Editing a nanobody against an Oceanospirillaceae histidine kinase

The target, a histidine kinase from Oceanospirillaceae (possibly a single domain of it): MSQLAAHFDQEALSMLQEVMDDEFPELVDVYLRDSDQRLPLLHQAIAAESADDIRELAHSFKGASSNVSAHVLAELCFGLEKAGRDNELANVQEQLSDIEREYHQVKSLLQGMING

The starting nanobody, numbered sequentially along its chain: QVQLQESGGGLVQAGGSLRLSCAASGRTFVLRGVGWFRQAPGKEREFVAAVDWKDGRTYNADSVKGRFTISRDNAKNTVSLQMNSLKPEDTAVYYCAASFLVEYSDDYYAYWGQGTQVTVSS

In silico complex, binder last:
């Protein structure tokens, strides 16, 4: 199994690359810049115990990650979104840690695709 | 940052019309899917209409076909939703949303406006 298949829906990612063509590097840049900013905002929302902010930021992260076909990351973000929606905040720090680990893999792989 | 701002909501009688507008700012040229979702009290947010920003192709939910028309204005970087023949069941908060490609599920949209209330009285 390729490294991409462990983190992405490869068929969807290939289609995204084809549709975006020479715009794909800019799409990746937008995704990574926005997602890098989402992480500290999520940390702040968790520290403030703001279920609404957690829900909104996690939903945005889920949507962006689904768009780049990073389905594993999107599922993790959905879990955090649900925690915020249900105001069940006991495990959200651990959930965010899982998201960060997966995001670092996604980021490294996307950067490799546009640099190679 | 990509930012979306809705305007044009309000109170209207059944059978009336409203025109919603969504202004987009920031780095928006790779966001091909721009459109509208709505959420009535106690219901899930649902797709209404979207336009592919690059080719102008439009997409409508079945429940609004023939009544709502989505359009884009590339010069003003806005998307509009003309809502005709409004019914009480169209009452909802309407959200502008954007994604890299046109999608029907809210799960794929990363960028959202604050929402604008549309209320249709009988």
């Amino acid at each position: 199994m390729s490294q991409l298949a462990a983190h992405f829906d490869q068929e969807a990612l290939s289609m995204l690359q084809e549709v975006m063509d020479d715009e794909f590097p800019e799409l990746v840049d937008v995704y990574l810049r926005d997602s890098d900013q989402r992480l500290p905002l999520l940390h702040q929302a968790i520290a403030a115990e703001s279920a609404d902010d957690i829900r909104e930021l996690a939903h945005s992260f889920k949507g962006a990650s689904s768009n780049v076909s990073a389905h594993v990351l999107a599922e993790l973000c959905f879990g955090l979104e649900k925690a915020g929606r249900d105001n069940e905040l006991a495990n959200v720090q651990e959930q965010l840690s899982d998201i960060e680990r997966e995001y670092h893999q996604v980021k490294s792989l996307l950067q490799g695709m546009i640099n190679g | 940052q990509v930012q979306l701002q809705e305007s044009g909501g309000g109170l209207v009688q059944a059978g009336g019309s409203l025109r919603l507008s969504c202004a987009a700012s920031g780095r928006t040229f790779v966001l091909r899917g721009v459109g509208w979702f709505r959420q009535a009290p106690g219901k899930e947010r649902e797709f209404v209409a979207a336009v592919d920003w690059k080719d102008g192709r439009t997409y409508n939910a079945d429940s609004v076909k023939g009544r709502f028309t989505i359009s884009r204005d590339n010069a003003k970087n806005t998307v509009s939703l003309q809502m005709n023949s409004l019914k009480p069941e169209d009452t909802a908060v309407y959200y502008c949303a954007a994604s890299f490609l046109v999608e029907y599920s809210d799960d794929y949209y990363a960028y959202w406006g604050q929402g604008t209330q549309v209320t249709v009285s009988s």

All structures and binding effects here were predicted by computation, and none was measured in an experiment.

Variant 1. The first edit was Val30Met, in CDR1 of the binder, where the valine packed against the target's Met20, Glu26, Leu27 and Val30. Here the edit lowered predicted binding relative to the parent sequence, meaning the best design so far, which at this point was the starting nanobody. Methionine kept Glu26 and Leu27 and reached Glu23, but lost the target's Met20 and Val30. A long, flexible side chain probably fitted this helical surface less snugly than compact valine. The edit was dropped.

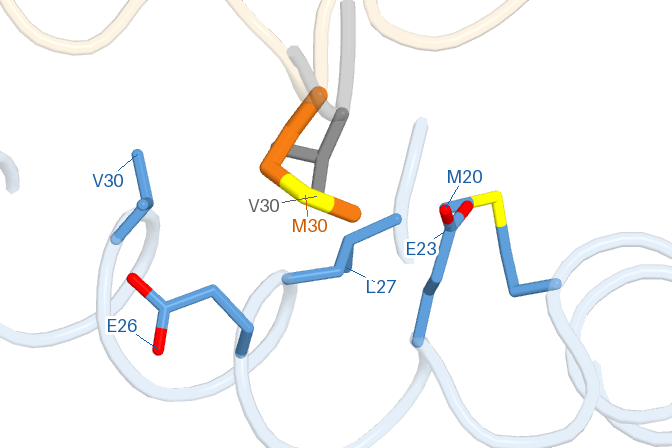
Val30Met is shown near the target's Met20, Glu23, Glu26, Leu27 and Val30, with the old side chain gray, the new one orange and target residues blue. Throughout, dashed lines are the polar contacts of just the one model drawn; the text follows the consensus of the predictions, so the two can differ.

Variant 2. Tyr108Trp changed a CDR3 residue that lay against the target's Ser66 and made a backbone hydrogen bond with its Asn67. Under this edit, predicted binding to the target was better. Tryptophan preserved both interactions and also packed against Asn67. Its larger ring system probably covered more of the helix, since even polar residues offer surface for an aromatic ring to rest on. This variant became the parent sequence.

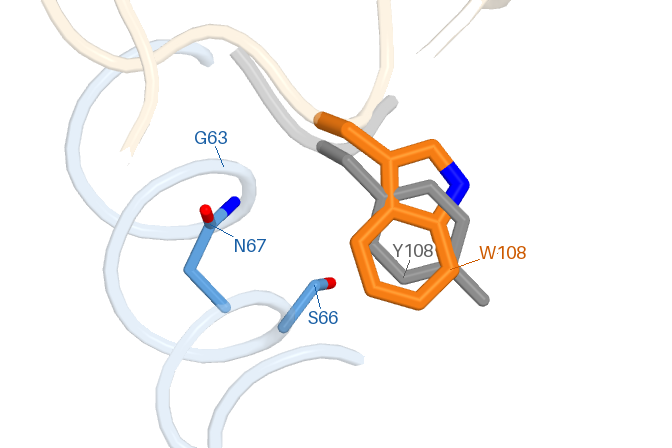
Tyr108Trp is shown with the target's Gly63, Ser66 and Asn67.

Variant 3. Phe100His altered a CDR3 ring that nestled among the target's Leu27, Val30, Tyr31, Asn67 and Val68, with a backbone hydrogen bond to Asn67. With histidine in place, the binder was predicted to fall far short of the parent sequence. No reliable bound arrangement emerged, so new contacts could not be assigned. Histidine is smaller and more polar than phenylalanine, and was probably a poor partner for this largely hydrophobic patch. Phe100 stayed.

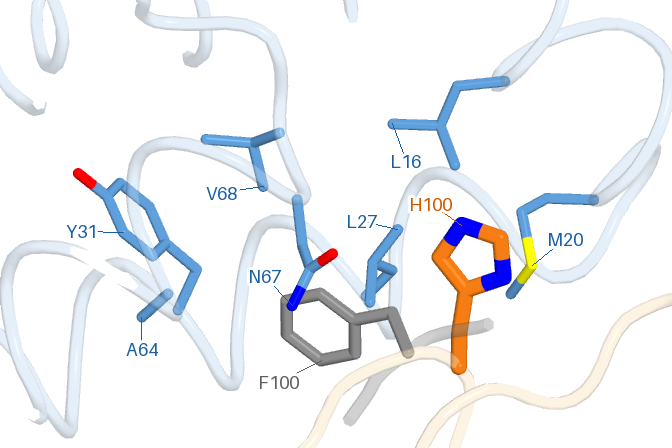
Phe100His is shown with target residues including Leu27, Tyr31, Asn67 and Val68.

Variant 4. Phe100Trp and Leu101Val were made together in CDR3. Phe100 occupied the same hydrophobic patch, while Leu101 touched the target's Leu16 and had a backbone hydrogen bond with its Asn67. Predicted affinity following the pair, with the parent sequence as reference, decreased sharply. Tryptophan retained most of the old contacts but lost the target's Val30, and Val101 only grazed Asn67. Elsewhere, the binder's Arg27 gained the target's Val30, while the binder's Val30 and Trp108 stopped packing on Glu26 and Asn67, respectively. An oversized ring, a shortened neighbour or both may have unsettled the loop. Neither edit was kept.

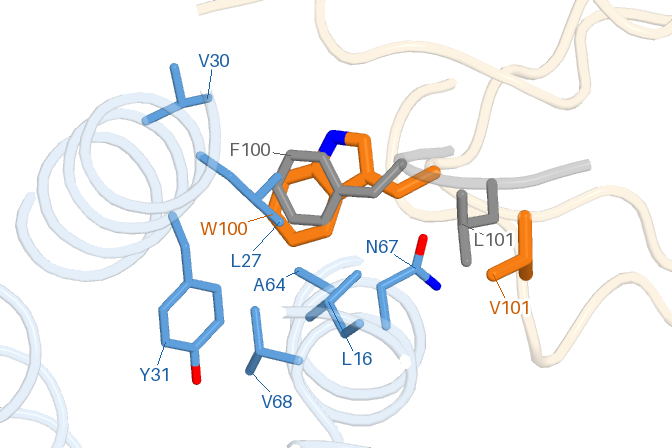
Phe100Trp and Leu101Val are shown with target residues including Leu16, Leu27, Val30, Tyr31 and Asn67.

Variant 5. Trp108Ser replaced the CDR3 tryptophan that rested on the target's Ser66 and Asn67. Were the binder to take on this edit, the prediction indicated, the result would be a loss of binding. Serine kept the backbone hydrogen bond with Asn67 but none of the packing, and the binder's Asp106 lost its backbone hydrogen bond with the target's His59. Together with the tyrosine comparison, this suggested that a broad side chain mattered here beyond the backbone bond. Trp108 was retained.

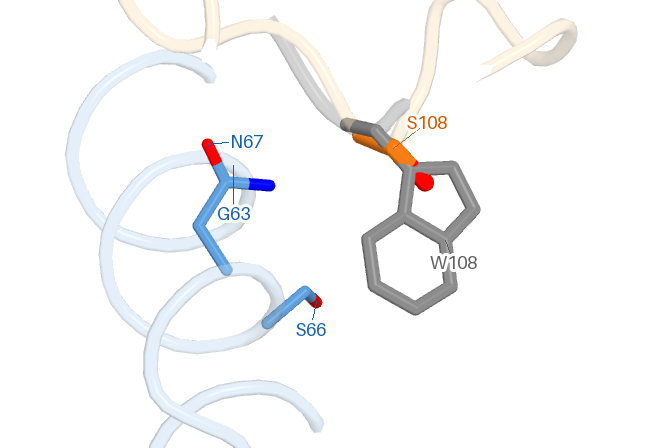
Trp108Ser is shown with the target's Gly63, Ser66 and Asn67.

Variant 6. Arg32Pro in CDR1 was paired with Asp107Asn in CDR3. Arg32 only brushed the target's Val19 and Met20, whereas Asp107 packed against its Lys62 and formed a salt bridge with it. Here the edits lowered predicted binding greatly, and the complex could not be modelled with confidence. Asparagine lacks the charge needed for a salt bridge, and proline restricts the backbone and could have distorted CDR1. Either might have been responsible, and both were discarded.

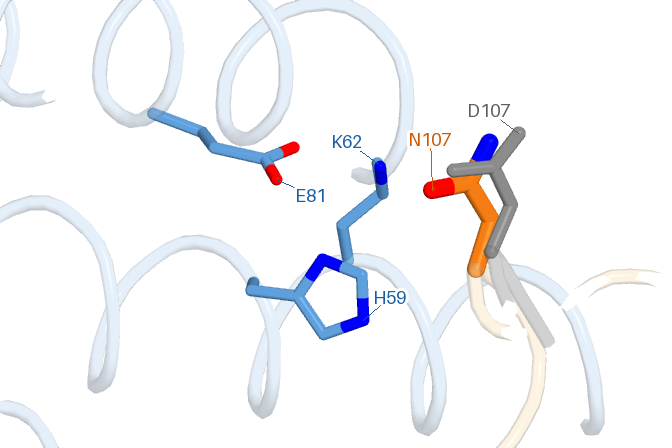
Asp107Asn is overlaid on the earlier design's pose, with the target's His59, Lys62 and Glu81.

Variant 7. Val30Leu returned to the CDR1 valine, which in the current parent sequence contacted the target's Met20, Glu26 and Leu27. Under this edit, predicted binding was much worse. Leucine kept Glu26 and Leu27 and exchanged Met20 for the target's Val30, a modest shift that did not explain so large a loss. As with methionine, extra length may have been unwelcome where short, beta-branched valine fitted. The valine stayed.

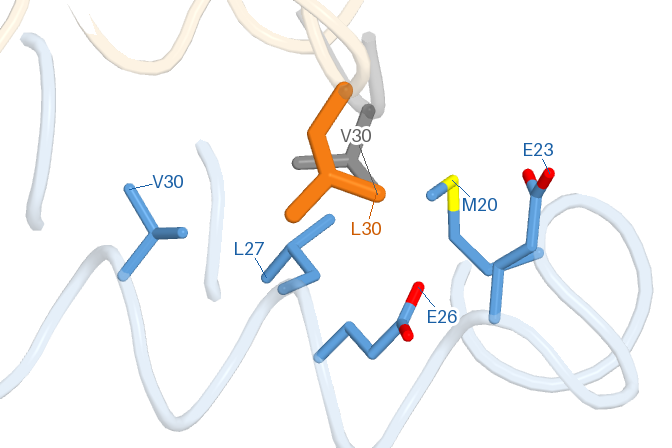
Val30Leu is shown with the target's Met20, Glu23, Glu26, Leu27 and Val30.

Variant 8. Phe29Ser in CDR1 came with Tyr104Phe in CDR3. Phe29 by now scarcely reached the target's Glu26, and Tyr104 had no consistent contact with the target. With both edits in place, the binder appeared in the prediction to outbind the parent sequence. Ser29 lightly touched the target's Glu23, and Phe104 remained out of steady contact. The binder's Arg27 gained packing on the target's Val30, while the binder's own Val30 lost Met20. A small polar residue may have suited this acidic edge better than an underused ring, but the contacts gave no clear explanation, and neither edit could be credited alone. Both were carried forward.

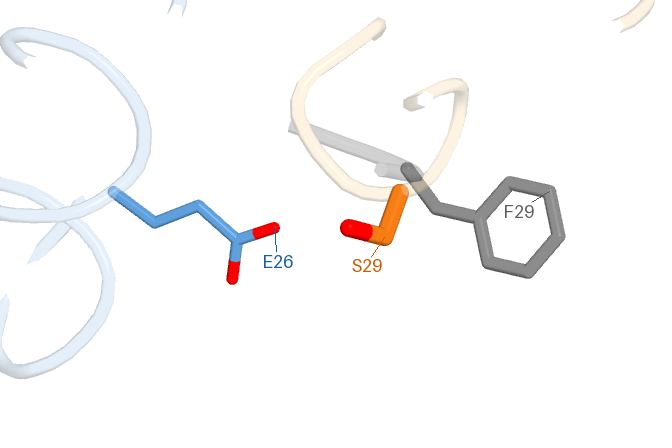
Phe29Ser is shown beside the target's Glu26.

Variant 9. Val30Asn in CDR1 was combined with Tyr111Arg in CDR3. The valine sat against the target's Glu26, Leu27 and Val30, and the tyrosine both packed on and hydrogen-bonded to its Asp34. Predicted affinity following these edits decreased steeply from that of the parent sequence, with no dependable binding pose. Asparagine would have put a polar amide against hydrophobic residues. Arginine could in principle pair with Asp34, but lacks tyrosine's ring and might have been repelled by the target's Arg33 or Arg38. The two effects could not be separated, and neither edit was adopted.

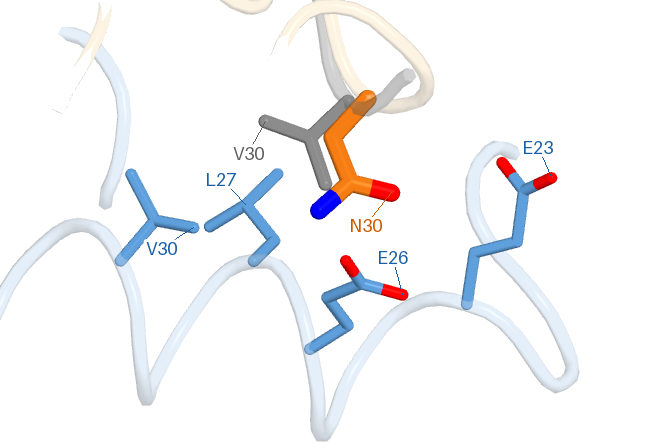
Val30Asn is overlaid on the earlier design's pose, with the target's Glu23, Glu26, Leu27 and Val30.

Variant 10. Asp52Asn removed a negative charge from a CDR2 position that had no lasting contact with the target. Were the binder to take on this edit, the modelling suggested, binding would be essentially unchanged. Asn52 also stayed off the interface. The binder's Arg32 gained packing on the target's Met20 and a salt bridge with Glu23, and the binder's Leu101 gained the target's Leu16. These additions brought no clear predicted benefit, a reminder that more contacts need not mean a better design. The parent sequence kept Asp52.

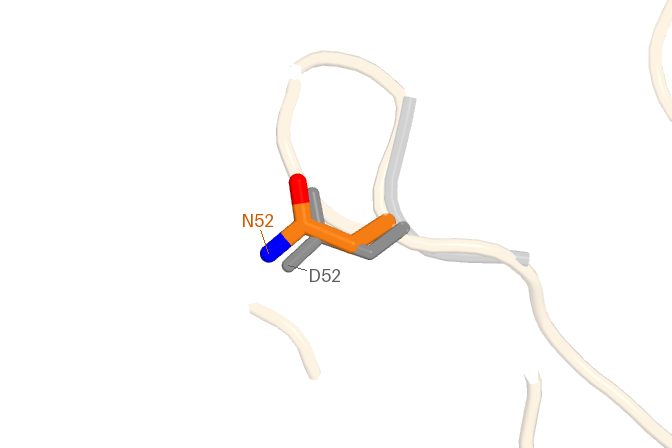
Asp52Asn is shown with no target residue close enough to be drawn.

Variant 11. Tyr109Phe and Ala110Phe changed adjacent CDR3 residues. Tyr109 skimmed the target's His59 and Gly63, while Ala110 packed against its Ala64 and made a backbone hydrogen bond with Ser60. Here the pair lowered predicted binding severely and left the binder's placement uncertain. Alanine against alanine implied a close approach to the helix, with probably little room for a phenyl ring, although loss of the tyrosine hydroxyl could also have mattered. Both edits were set aside.

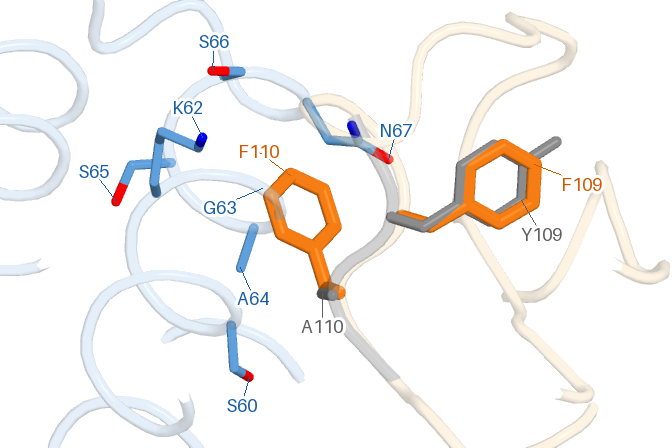
Ala110Phe and Tyr109Phe are overlaid on the earlier design's pose, with target residues including Ser60, Gly63 and Ala64.

Variant 12. Asp107Ala, made alone, changed the CDR3 aspartate that lay against the target's Lys62 and formed a salt bridge with it. Under this edit, predicted binding was far worse. Alanine made only glancing contact with the target's His59, Lys62 and Gly63. Both the charge pairing and the packing were gone, which pointed to the aspartate as an anchor and was consistent with the earlier variant containing Asp107Asn. Asp107 remained.

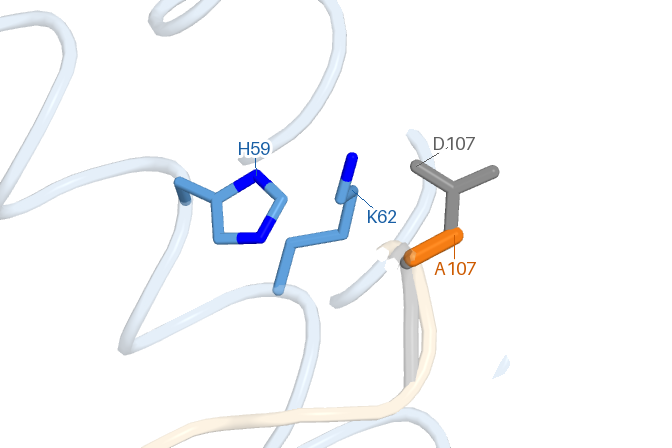
Asp107Ala is shown with the target's His59 and Lys62.

Variant 13. Val102Phe enlarged a CDR3 residue that had no regular contact with the target. With phenylalanine in place, the binder was predicted to outbind the parent sequence. Phe102 made no steady contact either, but the binder's Val30 regained the target's Met20, and packing on the target's Asn67 passed from the binder's Trp108 to its Leu101. The benefit was presumably indirect, perhaps through the ring supporting a favorable loop shape, though the contacts did not establish this. This variant became the parent sequence.

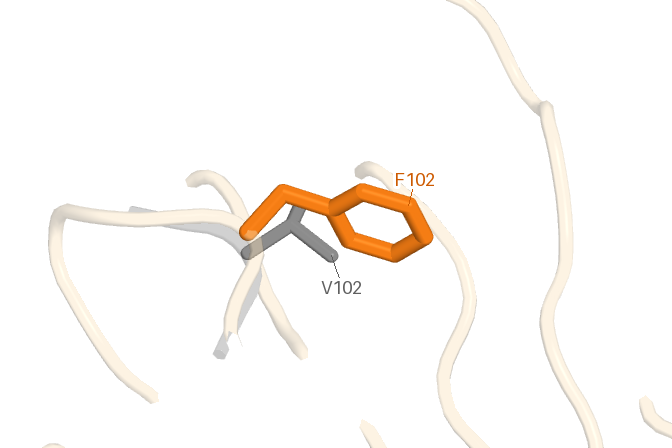
Val102Phe is shown with no target residue near enough to be drawn.

Variant 14. Asp106Asn exchanged a carboxylate for an amide at a CDR3 position that held the target's His59 through both backbone and side-chain hydrogen bonding. Predicted affinity following the edit, measured against no experiment but the modelled parent sequence, decreased greatly. Asparagine kept only the backbone bond. The binder's Phe100 also lost its backbone hydrogen bond with the target's Asn67, and the binder's Asp107 stopped packing on Lys62. A carboxylate is a stronger hydrogen-bond acceptor than an amide, and its hold on His59 may have helped seat the whole loop. The edit was dropped.

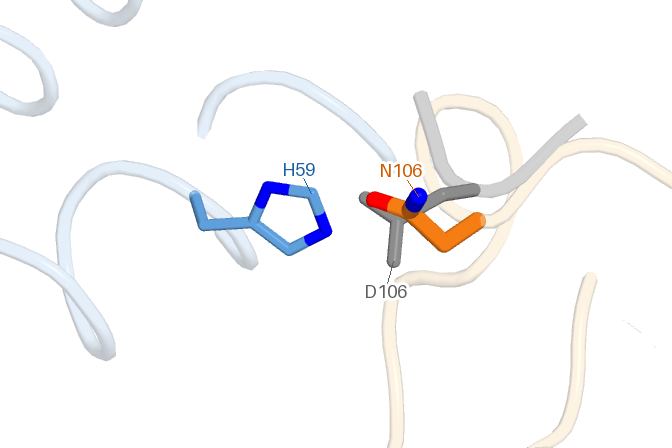
Asp106Asn is shown beside the target's His59.

Variant 15. Ser99Gly removed a CDR3 side chain that hydrogen-bonded to the target's Asn67. Were the binder to take on this edit, the prediction indicated, the result would be a heavy loss of binding. No trustworthy pose was obtained. Glycine has no hydroxyl to supply that bond, and its backbone freedom may have loosened the loop right beside the binder's Phe100. Ser99 was kept.

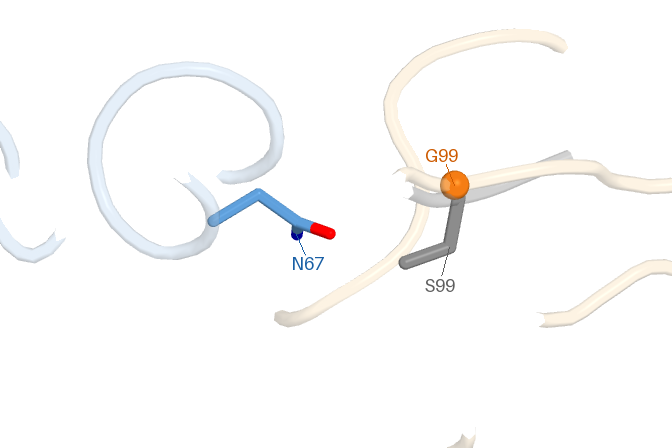
Ser99Gly is shown beside the target's Asn67.

Variant 16. Tyr109Arg changed the CDR3 tyrosine that only lightly touched the target's His59 and Gly63. Here the edit lowered predicted binding drastically, and the binder could not be placed with confidence. Such faint original contacts did not explain the loss. The tyrosine may have supported the loop's fold, which would also fit the variant containing Tyr109Phe, or arginine's charge may have been unfavorable near the target's Lys62. The edit was not kept.

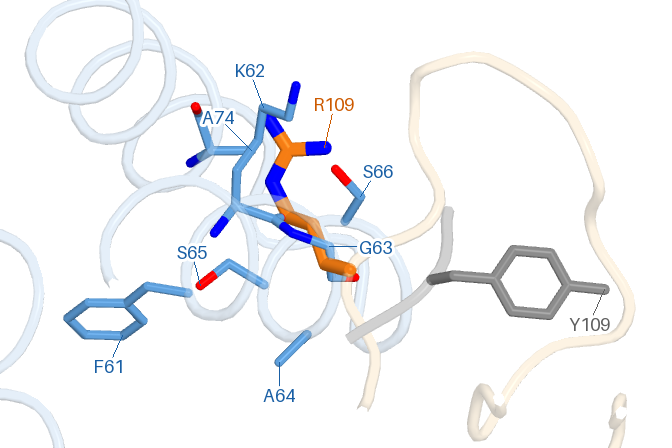
Tyr109Arg is overlaid on the earlier design's pose, with target residues including Lys62, Gly63 and Ser66.

The best design overall was variant 13, which carried Phe29Ser, Val102Phe, Tyr104Phe and Tyr108Trp. It was predicted to bind far better than the starting nanobody, and its interface was modelled with confidence.

Its sequence: QVQLQESGGGLVQAGGSLRLSCAASGRTSVLRGVGWFRQAPGKEREFVAAVDWKDGRTYNADSVKGRFTISRDNAKNTVSLQMNSLKPEDTAVYYCAASFLFEFSDDWYAYWGQGTQVTVSS

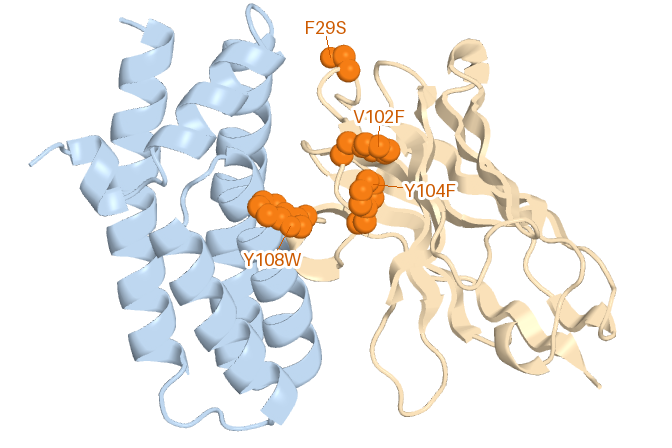
The whole final complex is shown with the target pale blue, the binder pale orange and the side chains that differ from the start as orange spheres.

For this target, the predictions favored a binder whose CDR3 lay closely along the helical surface. At its center, the binder's Phe100 covered the target's Leu27, Val30 and Tyr31, while Ser99, Phe100, Leu101 and Trp108 gathered around the target's Asn67. Position 99 was best left with its hydroxyl, and position 108 did best with a large aromatic ring over Ser66. Aspartates were favored at binder positions 106 and 107, facing the target's His59 and Lys62, and so was compact valine at position 30, beside Met20 and Leu27. The binder's Ala110 against the target's Ala64 and Tyr111 against Asp34 also belonged to the final interface, though each was only edited as part of a pair.

The predictions argued against longer side chains at binder position 30, a polar ring at 100, glycine at 99, a small residue at 108, arginine at 109 and neutralizing either aspartate. Less certainly, they discouraged added bulk at 100 and 110. Apart from Trp108, the retained edits lay at positions with little or no target contact, so the predictions favored preserving the anchors while varying the loop residues around them.